Scientist: The site on this DUF3850 domain-containing protein from Bacillus mixes acidic and basic side chains with aromatic and aliphatic ones. How can a nanobody cover the greasy parts without leaving the charges stranded?

The target sequence is MPIRHKLKILPEYFDCVCNDEKTFEIRKNDRGFKVGDLLELYEYIPEKDEYTGRVVIREVTYMTDYAQKDNYVVMAINRLSLIENGAKEAERLSKEIQKHVNSMRRKKREAAE

The starting nanobody sequence is EVQLVESGGGLVQAGGSLGLSCSASGLNFRLYIMGWYRQAPGKQREFVARISGKGEIIYADTVKGRFTISRDNAKNTVYLQMNSLKPEDTAVYYCSSQLSMDFFYWGQGTLVTVSS

Predicted structure:
């Protein structure tokens, strides 16, 4: 089973990933990213410590650390068409992720009270 | 080689104004979110403002209404206009460029001192 990595993404880039305009991610490889893994990208505003409620899933299809800062990798990311039953799995994961996002937004509201 | 070079820092009296600029080289400027952070002595670096290549802007609450961030993609330059300055705004101001959540380039910083 591919590993699912939960990552935050800036709002400025979220739509670019969704529209396949931005087909890569550069991250510190502190998670042991591998080709075949899934990225769950949660739209997040770090200055407010706030999730917007949007999420997108992508698959890592290629990686390189050529000419990167130490411990950073570039990951090519594509839609889930490369895994068995990809459309079915994408639907299942979307439902699960939306539940998780809703829960995080509730906890944030409760902590702020 | 990416370089971010801040300028415009200096000494200014409370209530005054100061404009900072940051010149970027070695990167495709319009692809990067440009930002300003500041660090007062003995404190952690804090967010001030950022602006995307598409012009989307976010400010820290402590500077809203007083500071204005802008960018000129033709000149590879980002600006921070600081008005109604307070002694609490005294800090080293750092230019940043960012392509993802955790991928940053930083400038060397420019000192802004606001005297009462």
């Amino acid at each position: 089973m591919p590993i699912r990595h939960k990552l935050k993404i800036l709002p400025e880039y979220f739509d670019c990933v969704c529209n396949d305009e931005k087909t890569f991610e550069i991250r510190k490889n502190d998670r042991g990213f591998k080709v075949g893994d899934l990225l769950e990208l949660y739209e997040y505003i770090p200055e407010k410590d706030e999730y917007t409620g949007r999420v997108v899933i992508r698959e890592v299809t290629y990686m390189t650390d050529y000419a990167q800062k130490d411990n950073y990798v570039v990951m090519a990311i594509n839609r889930l068409s490369l895994i068995e039953n990809g459309a079915k799995e994408a639907e299942r994961l979307s439902k699960e992720i939306q539940k998780h996002v809703n829960s995080m937004r509730r906890k944030k509201r409760e902590a702020a009270e | 080689e990416v370089q971010l070079v801040e300028s415009g820092g200096g000494l200014v009296q409370a209530g005054g104004s100061l404009g900072l600029s940051c010149s970027a080289s070695g990167l495709n400027f319009r692809l990067y979110i440009m930002g300003w952070y500041r660090q007062a002595p003995g404190k952690q670096r804090e967010f001030v403002a950022r602006i995307s290549g598409k012009g989307e802007i976010i400010y820290a609450d402590t500077v809203k209404g007083r500071f204005t961030i802008s960018r000129d993609n033709a000149k590879n330059t980002v600006y921070l206009q600081m008005n109604s300055l307070k002694p609490e705004d005294t800090a080293v101001y750092y230019c940043s460029s960012q392509l993802s959540m955790d991928f940053f380039y930083w400038g060397q910083g420019t000192l802004v001192t606001v005297s009462s």

Colleague: The structures and binding effects discussed here are all computed rather than measured. Numbering runs sequentially along each chain, without an antibody scheme.

At the start, the binder's CDR1 and CDR2 gather around the target's helical E12 and Y13, while CDR3 reaches across L10, F24, I26 and Y72. Each trial is compared with the template, the best design so far.

Scientist: What does R50N do in the binder's CDR2?

Colleague: It is computed to be unfavorable. R50 lies against the target's E12 and forms salt bridges with E12 and E47. Asparagine is shorter and neutral, so it plausibly neither pairs with those acids nor covers the same surface. The variant has no reliable docking, so that remains an inference.

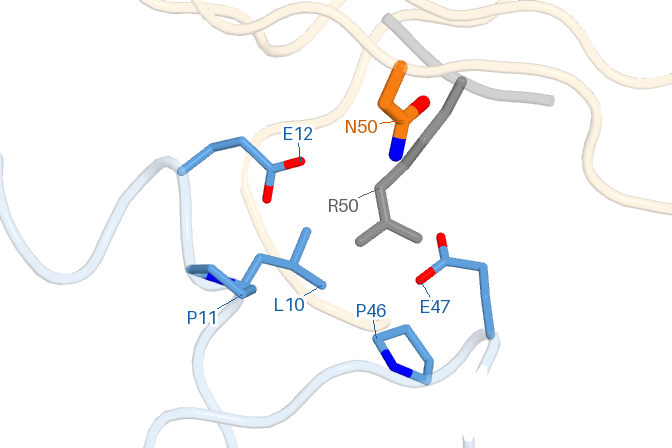
R50N is shown near the target's E12 and E47, with the old side chain gray, the new one orange and target residues blue. Each close-up shows one of several predicted models, with close polar atoms joined by dashes; some don't hold up in repeat predictions, and the text doesn't count them.

Scientist: And S52W, in the same loop?

Colleague: The calculation disfavors it. The binder's small S52 sits against the target's E12, and with tryptophan the complex cannot be placed with confidence. The large ring may lack room there.

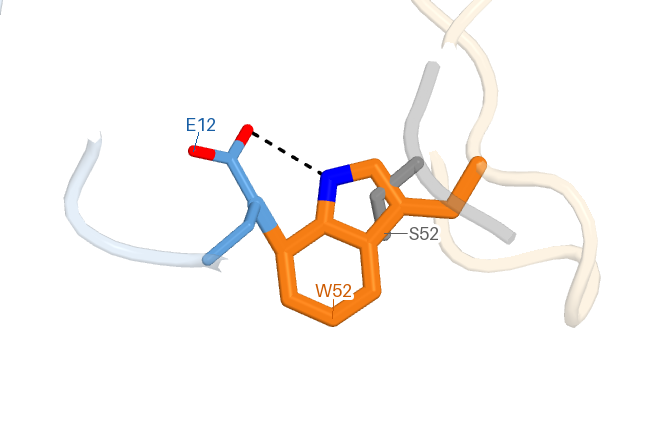
S52W is shown beside the target's E12.

Scientist: What about D102L, F103L and F104W together in CDR3?

Colleague: That set is expected to hurt. The binder's D102 and F104 make backbone hydrogen bonds with the target's Y72 and K69, respectively, while F103 rests against I26, K69 and Y72. The variant's placement is uncertain. Losing the F103 ring or reshaping the loop could matter, but no swap can be singled out.

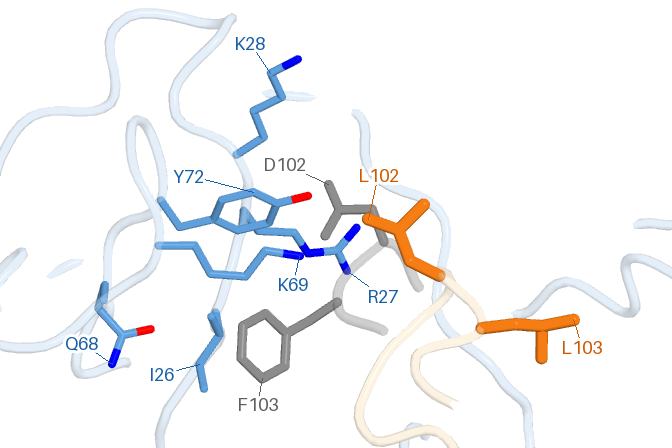
D102L and F103L are shown near the target's I26, K69 and Y72.

Scientist: How does Y105Q fare, further along CDR3?

Colleague: It is predicted to be harmless. The binder's Y105 leans on the target's K69, whereas glutamine keeps no lasting contact, suggesting that this ring adds little. With no gain, the template keeps tyrosine.

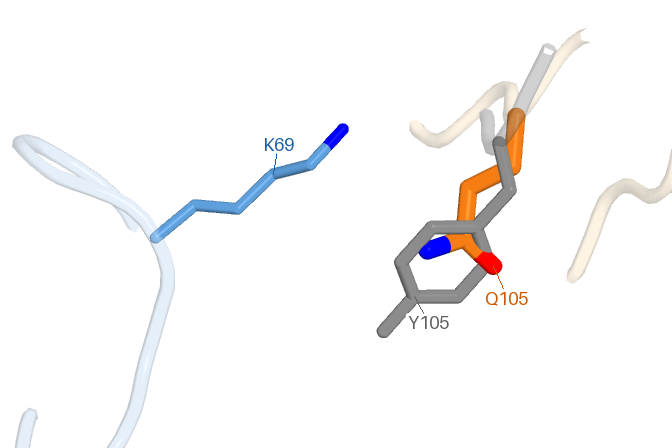
Y105Q is shown beside the target's K69.

Scientist: Suppose L31Y in CDR1 comes with R50Q and E56L in CDR2?

Colleague: The combination is disfavored by the calculation. In the template, L31 grazes the target's Y13, E56 lies against E12, and R50 bridges E12 and E47. Glutamine cannot supply those salt bridges, but with several swaps and no dependable model of the complex, the cause stays open.

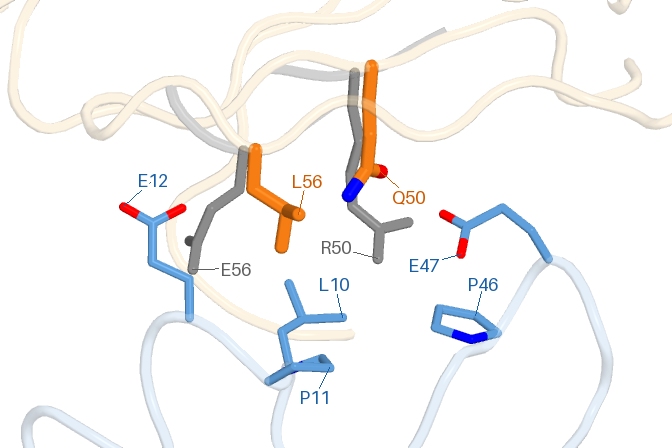
R50Q and E56L are shown near the target's E12 and E47.

Scientist: What happens with S52R?

Colleague: It is predicted to be harmful. Arginine might seem a natural partner for the target's E12, which the serine touches, yet no convincing bound arrangement emerges. Since tryptophan also fares worse, limited space probably matters more than charge at this position.

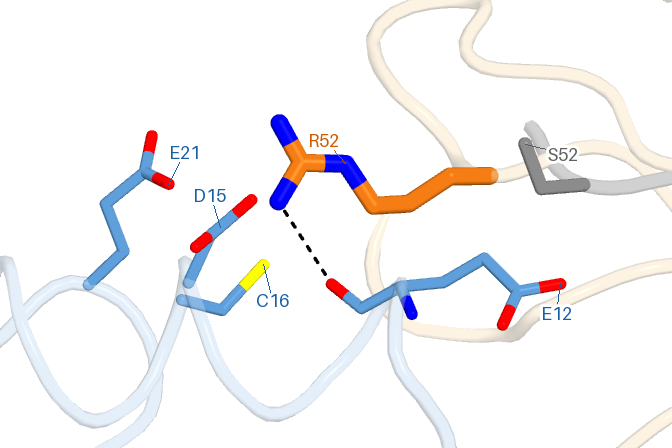
S52R is shown near the target's E12, D15, C16 and E21.

Scientist: And K54L in CDR2, with Q98W and F104W in CDR3?

Colleague: Together they are computed to be unfavorable. The binder's K54 only brushes the target's C16 and E21. Q98 contacts L10 and makes a backbone hydrogen bond with Y13, and F104 makes one with K69. Bulky tryptophans could disturb those backbone positions, but the docking is too uncertain to assign blame.

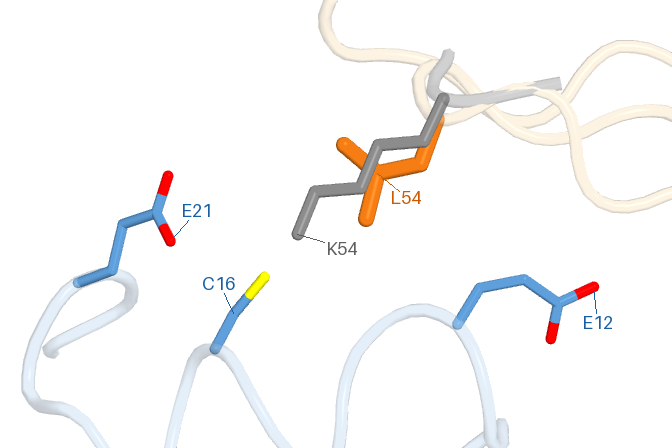
K54L is shown near the target's E12, C16 and E21, with the variant laid onto the earlier design's pose.

Scientist: What does I58R do in CDR2?

Colleague: It is computed to be strongly favorable. The binder's isoleucine hardly reaches the target's E12, whereas arginine forms a salt bridge with it and lays its chain against P11. The likely benefit is that one long side chain supplies both a complementary charge and nonpolar contact. This design becomes the template.

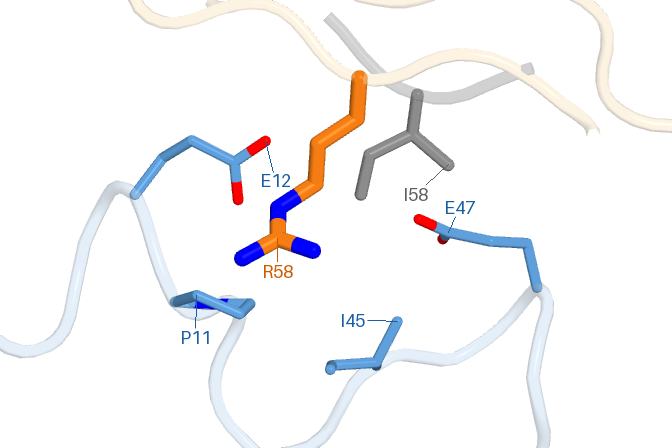
I58R is shown near the target's P11, E12, I45 and E47.

Scientist: From there, what about Y32H in CDR1, R58N in CDR2 and L99P in CDR3?

Colleague: They are expected to hurt badly. The binder's Y32 only skims the target's Y13, and L99 skims Y13, K22 and I26, but R58 holds P11 and E12. Asparagine gives up that salt bridge, and proline constrains the CDR3 backbone. Either could contribute, as could histidine, and no trustworthy docking exists to separate them.

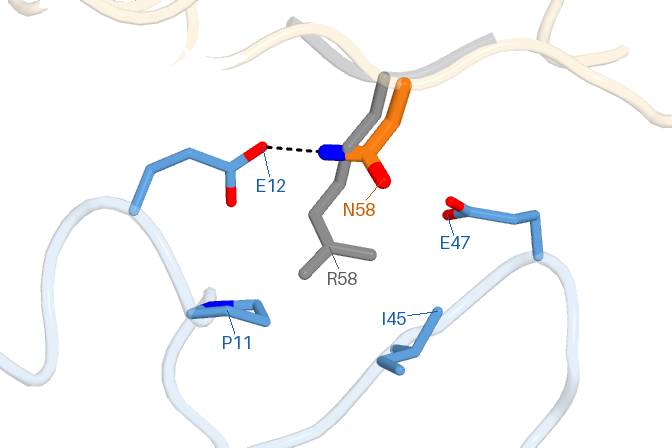
R58N is shown near the target's P11, E12, I45 and E47.

Scientist: How does I33V fare in CDR1?

Colleague: It is predicted to be neutral. Like isoleucine, valine sits against the target's E12 and Y13 and keeps a backbone hydrogen bond with Y13. The binder's L31 also gains a backbone bond to Y13, without a clear benefit. Isoleucine's extra carbon seems dispensable, and the template is unchanged.

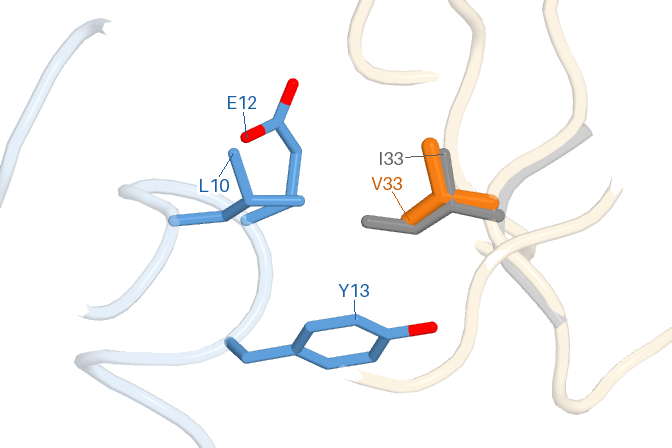
I33V is shown near the target's L10, E12 and Y13.

Scientist: And I33E?

Colleague: The calculation strongly disfavors it, and the binder's placement becomes doubtful. Glutamate would replace a nonpolar contact against the target's E12 and Y13 with a negative charge beside an acid. Repulsion and the cost of burying that charge are reasonable explanations.

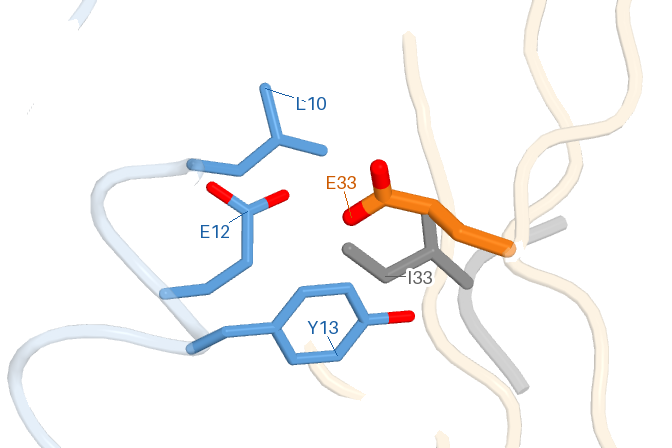
I33E is shown near the target's L10, E12 and Y13.

Scientist: What if I33P comes with R50A and E56Y?

Colleague: That set is predicted to be very harmful. Proline still contacts the target's Y13 but loses the E12 contact and the backbone hydrogen bond, which fits its lack of an amide hydrogen. Alanine gives up the salt bridges and scarcely meets E12. Tyrosine grazes E12, as E56 does, and also D15.

The whole binder shifts. Its K54 gains contact with the target's E21, but S100 loses its hydrogen bond to the I26 backbone, M101 leaves I9, and D102 leaves R27. The disruption thus reaches CDR3, though it cannot be traced to one swap.

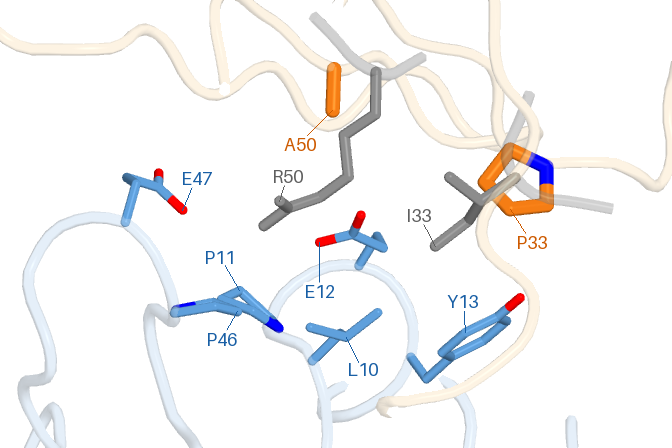
R50A and I33P are shown near the target's E12, Y13 and E47.

Scientist: What about L99M in CDR3?

Colleague: It is expected to make little difference. Leucine lightly touches the target's Y13, K22 and I26, while the flexible methionine settles against F24 and I26. That closer contact brings no clear predicted gain, so the template keeps leucine.

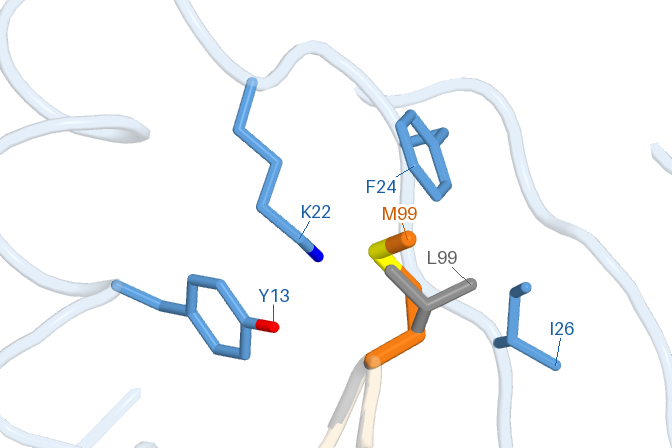
L99M is shown near the target's Y13, K22, F24 and I26.

Scientist: And E56M in CDR2?

Colleague: The calculation is indifferent to it. Methionine lies against the target's E12, which glutamate only brushes, and the binder's L31 gains a backbone hydrogen bond with Y13. Removing an acid near E12 might seem useful, and the contacts do not explain why it changes so little. The swap is not carried forward.

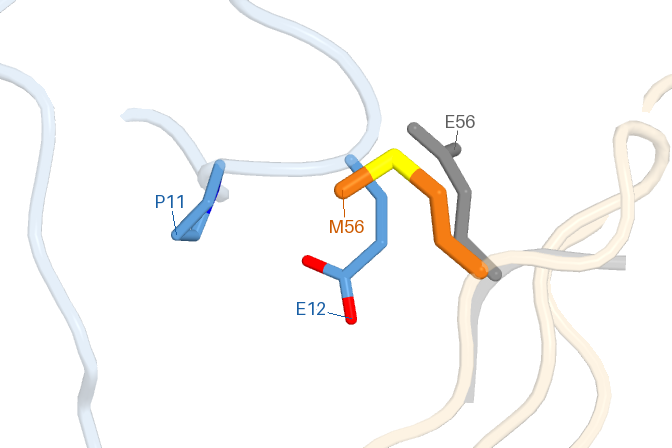
E56M is shown near the target's P11 and E12.

Scientist: What does R50L do?

Colleague: It is predicted to be harmless. Leucine keeps contact with the target's E12 but gives up the salt bridges to E12 and E47, and the binder's D61 loses its bridge to the target's K48. So a charge at position 50 is not essential in this template. Leucine may cover the surface better than asparagine, or R58 may now compensate by pairing with E12. The templates differ, so either reading is possible. R50 stays.

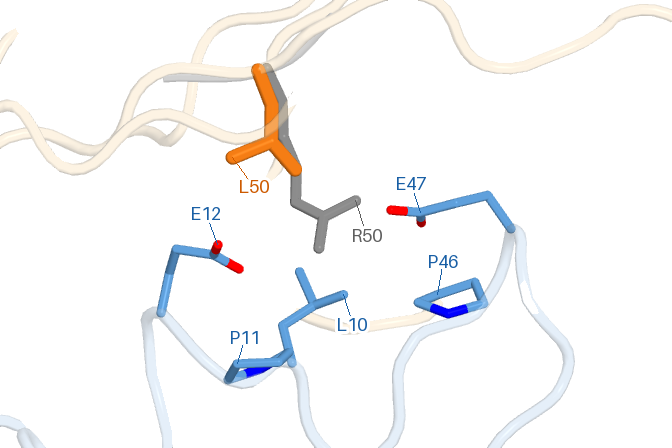
R50L is shown near the target's E12 and E47.

Scientist: How about Y32W and I33V in CDR1, with L99I in CDR3?

Colleague: The calculation strongly favors them. Where Y32 only skims the target's Y13, W32 rests against F24. V33 preserves the contacts with E12 and Y13, backbone bond included, and I99 sits against I26 more firmly than leucine does. The binder's R58 also reaches the target's I45.

In exchange, the binder's E56 comes near the like-charged D15, D102 leaves R27, and F104 and Y105 let go of K69. Better coverage of the nonpolar F24 and I26 plausibly outweighs this. I33V alone is computed to be neutral, which points toward the other swaps or the combination, but neither is isolated. All three enter the template.

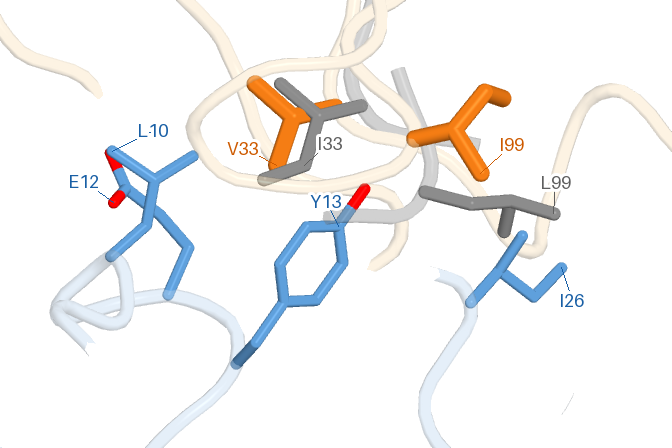
I33V and L99I are shown near the target's L10, E12, Y13 and I26.

Scientist: And I99F?

Colleague: It is computed to be highly unfavorable. Phenylalanine keeps the contact with the target's I26, adds K22 and F24, and makes a backbone hydrogen bond with Y13. However, the binder's W32 loses F24, and S100 loses its contact with R27. The new ring may displace the tryptophan, so that a residue gains contacts at its neighbors' expense. The template keeps I99.

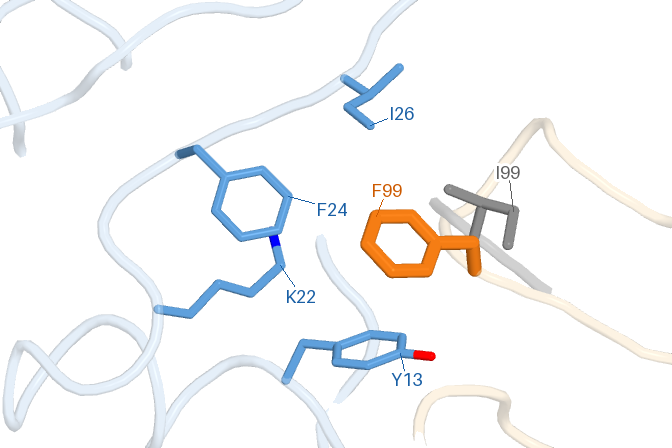
I99F is shown near the target's Y13, K22, F24 and I26.

Scientist: Which design comes out best overall?

Colleague: The one carrying Y32W, I33V, I58R and L99I. It is predicted to be far more favorable than the start, with a confidently modelled interface.

Its sequence is EVQLVESGGGLVQAGGSLGLSCSASGLNFRLWVMGWYRQAPGKQREFVARISGKGEIRYADTVKGRFTISRDNAKNTVYLQMNSLKPEDTAVYYCSSQISMDFFYWGQGTLVTVSS

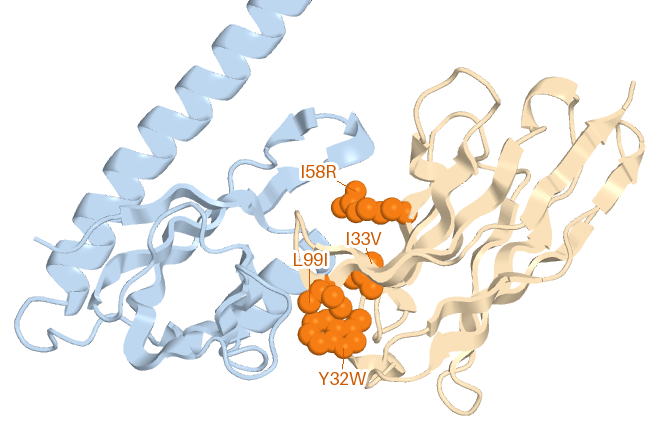
The whole final complex is shown with the target pale blue, the binder pale orange and the side chains that differ from the start as orange spheres.

Scientist: So what does this target want from a binder?

Colleague: Around the target's E12, the predictions favor arginine at binder position 58, a small residue such as serine at 52, and valine or isoleucine at 33, whose backbone bonds with Y13. Position 50 accepts arginine or, with R58 present, leucine. Over the target's F24 and I26, they favor tryptophan at 32 together with isoleucine at 99.

The rest of the modelled grip comes largely from CDR3, with Q98 on the target's L10 and Y13, S100 bonded to the I26 backbone, M101 among K8, I9, L10, Y44 and P46, and F103 against I26, K69 and Y72. None of these is varied alone, so their exact needs remain open. Positions 56 and 105 look tolerant.

The predictions argue against bulk at 52, an acid at 33, asparagine at 50 in the starting design, and phenylalanine at 99 alongside W32.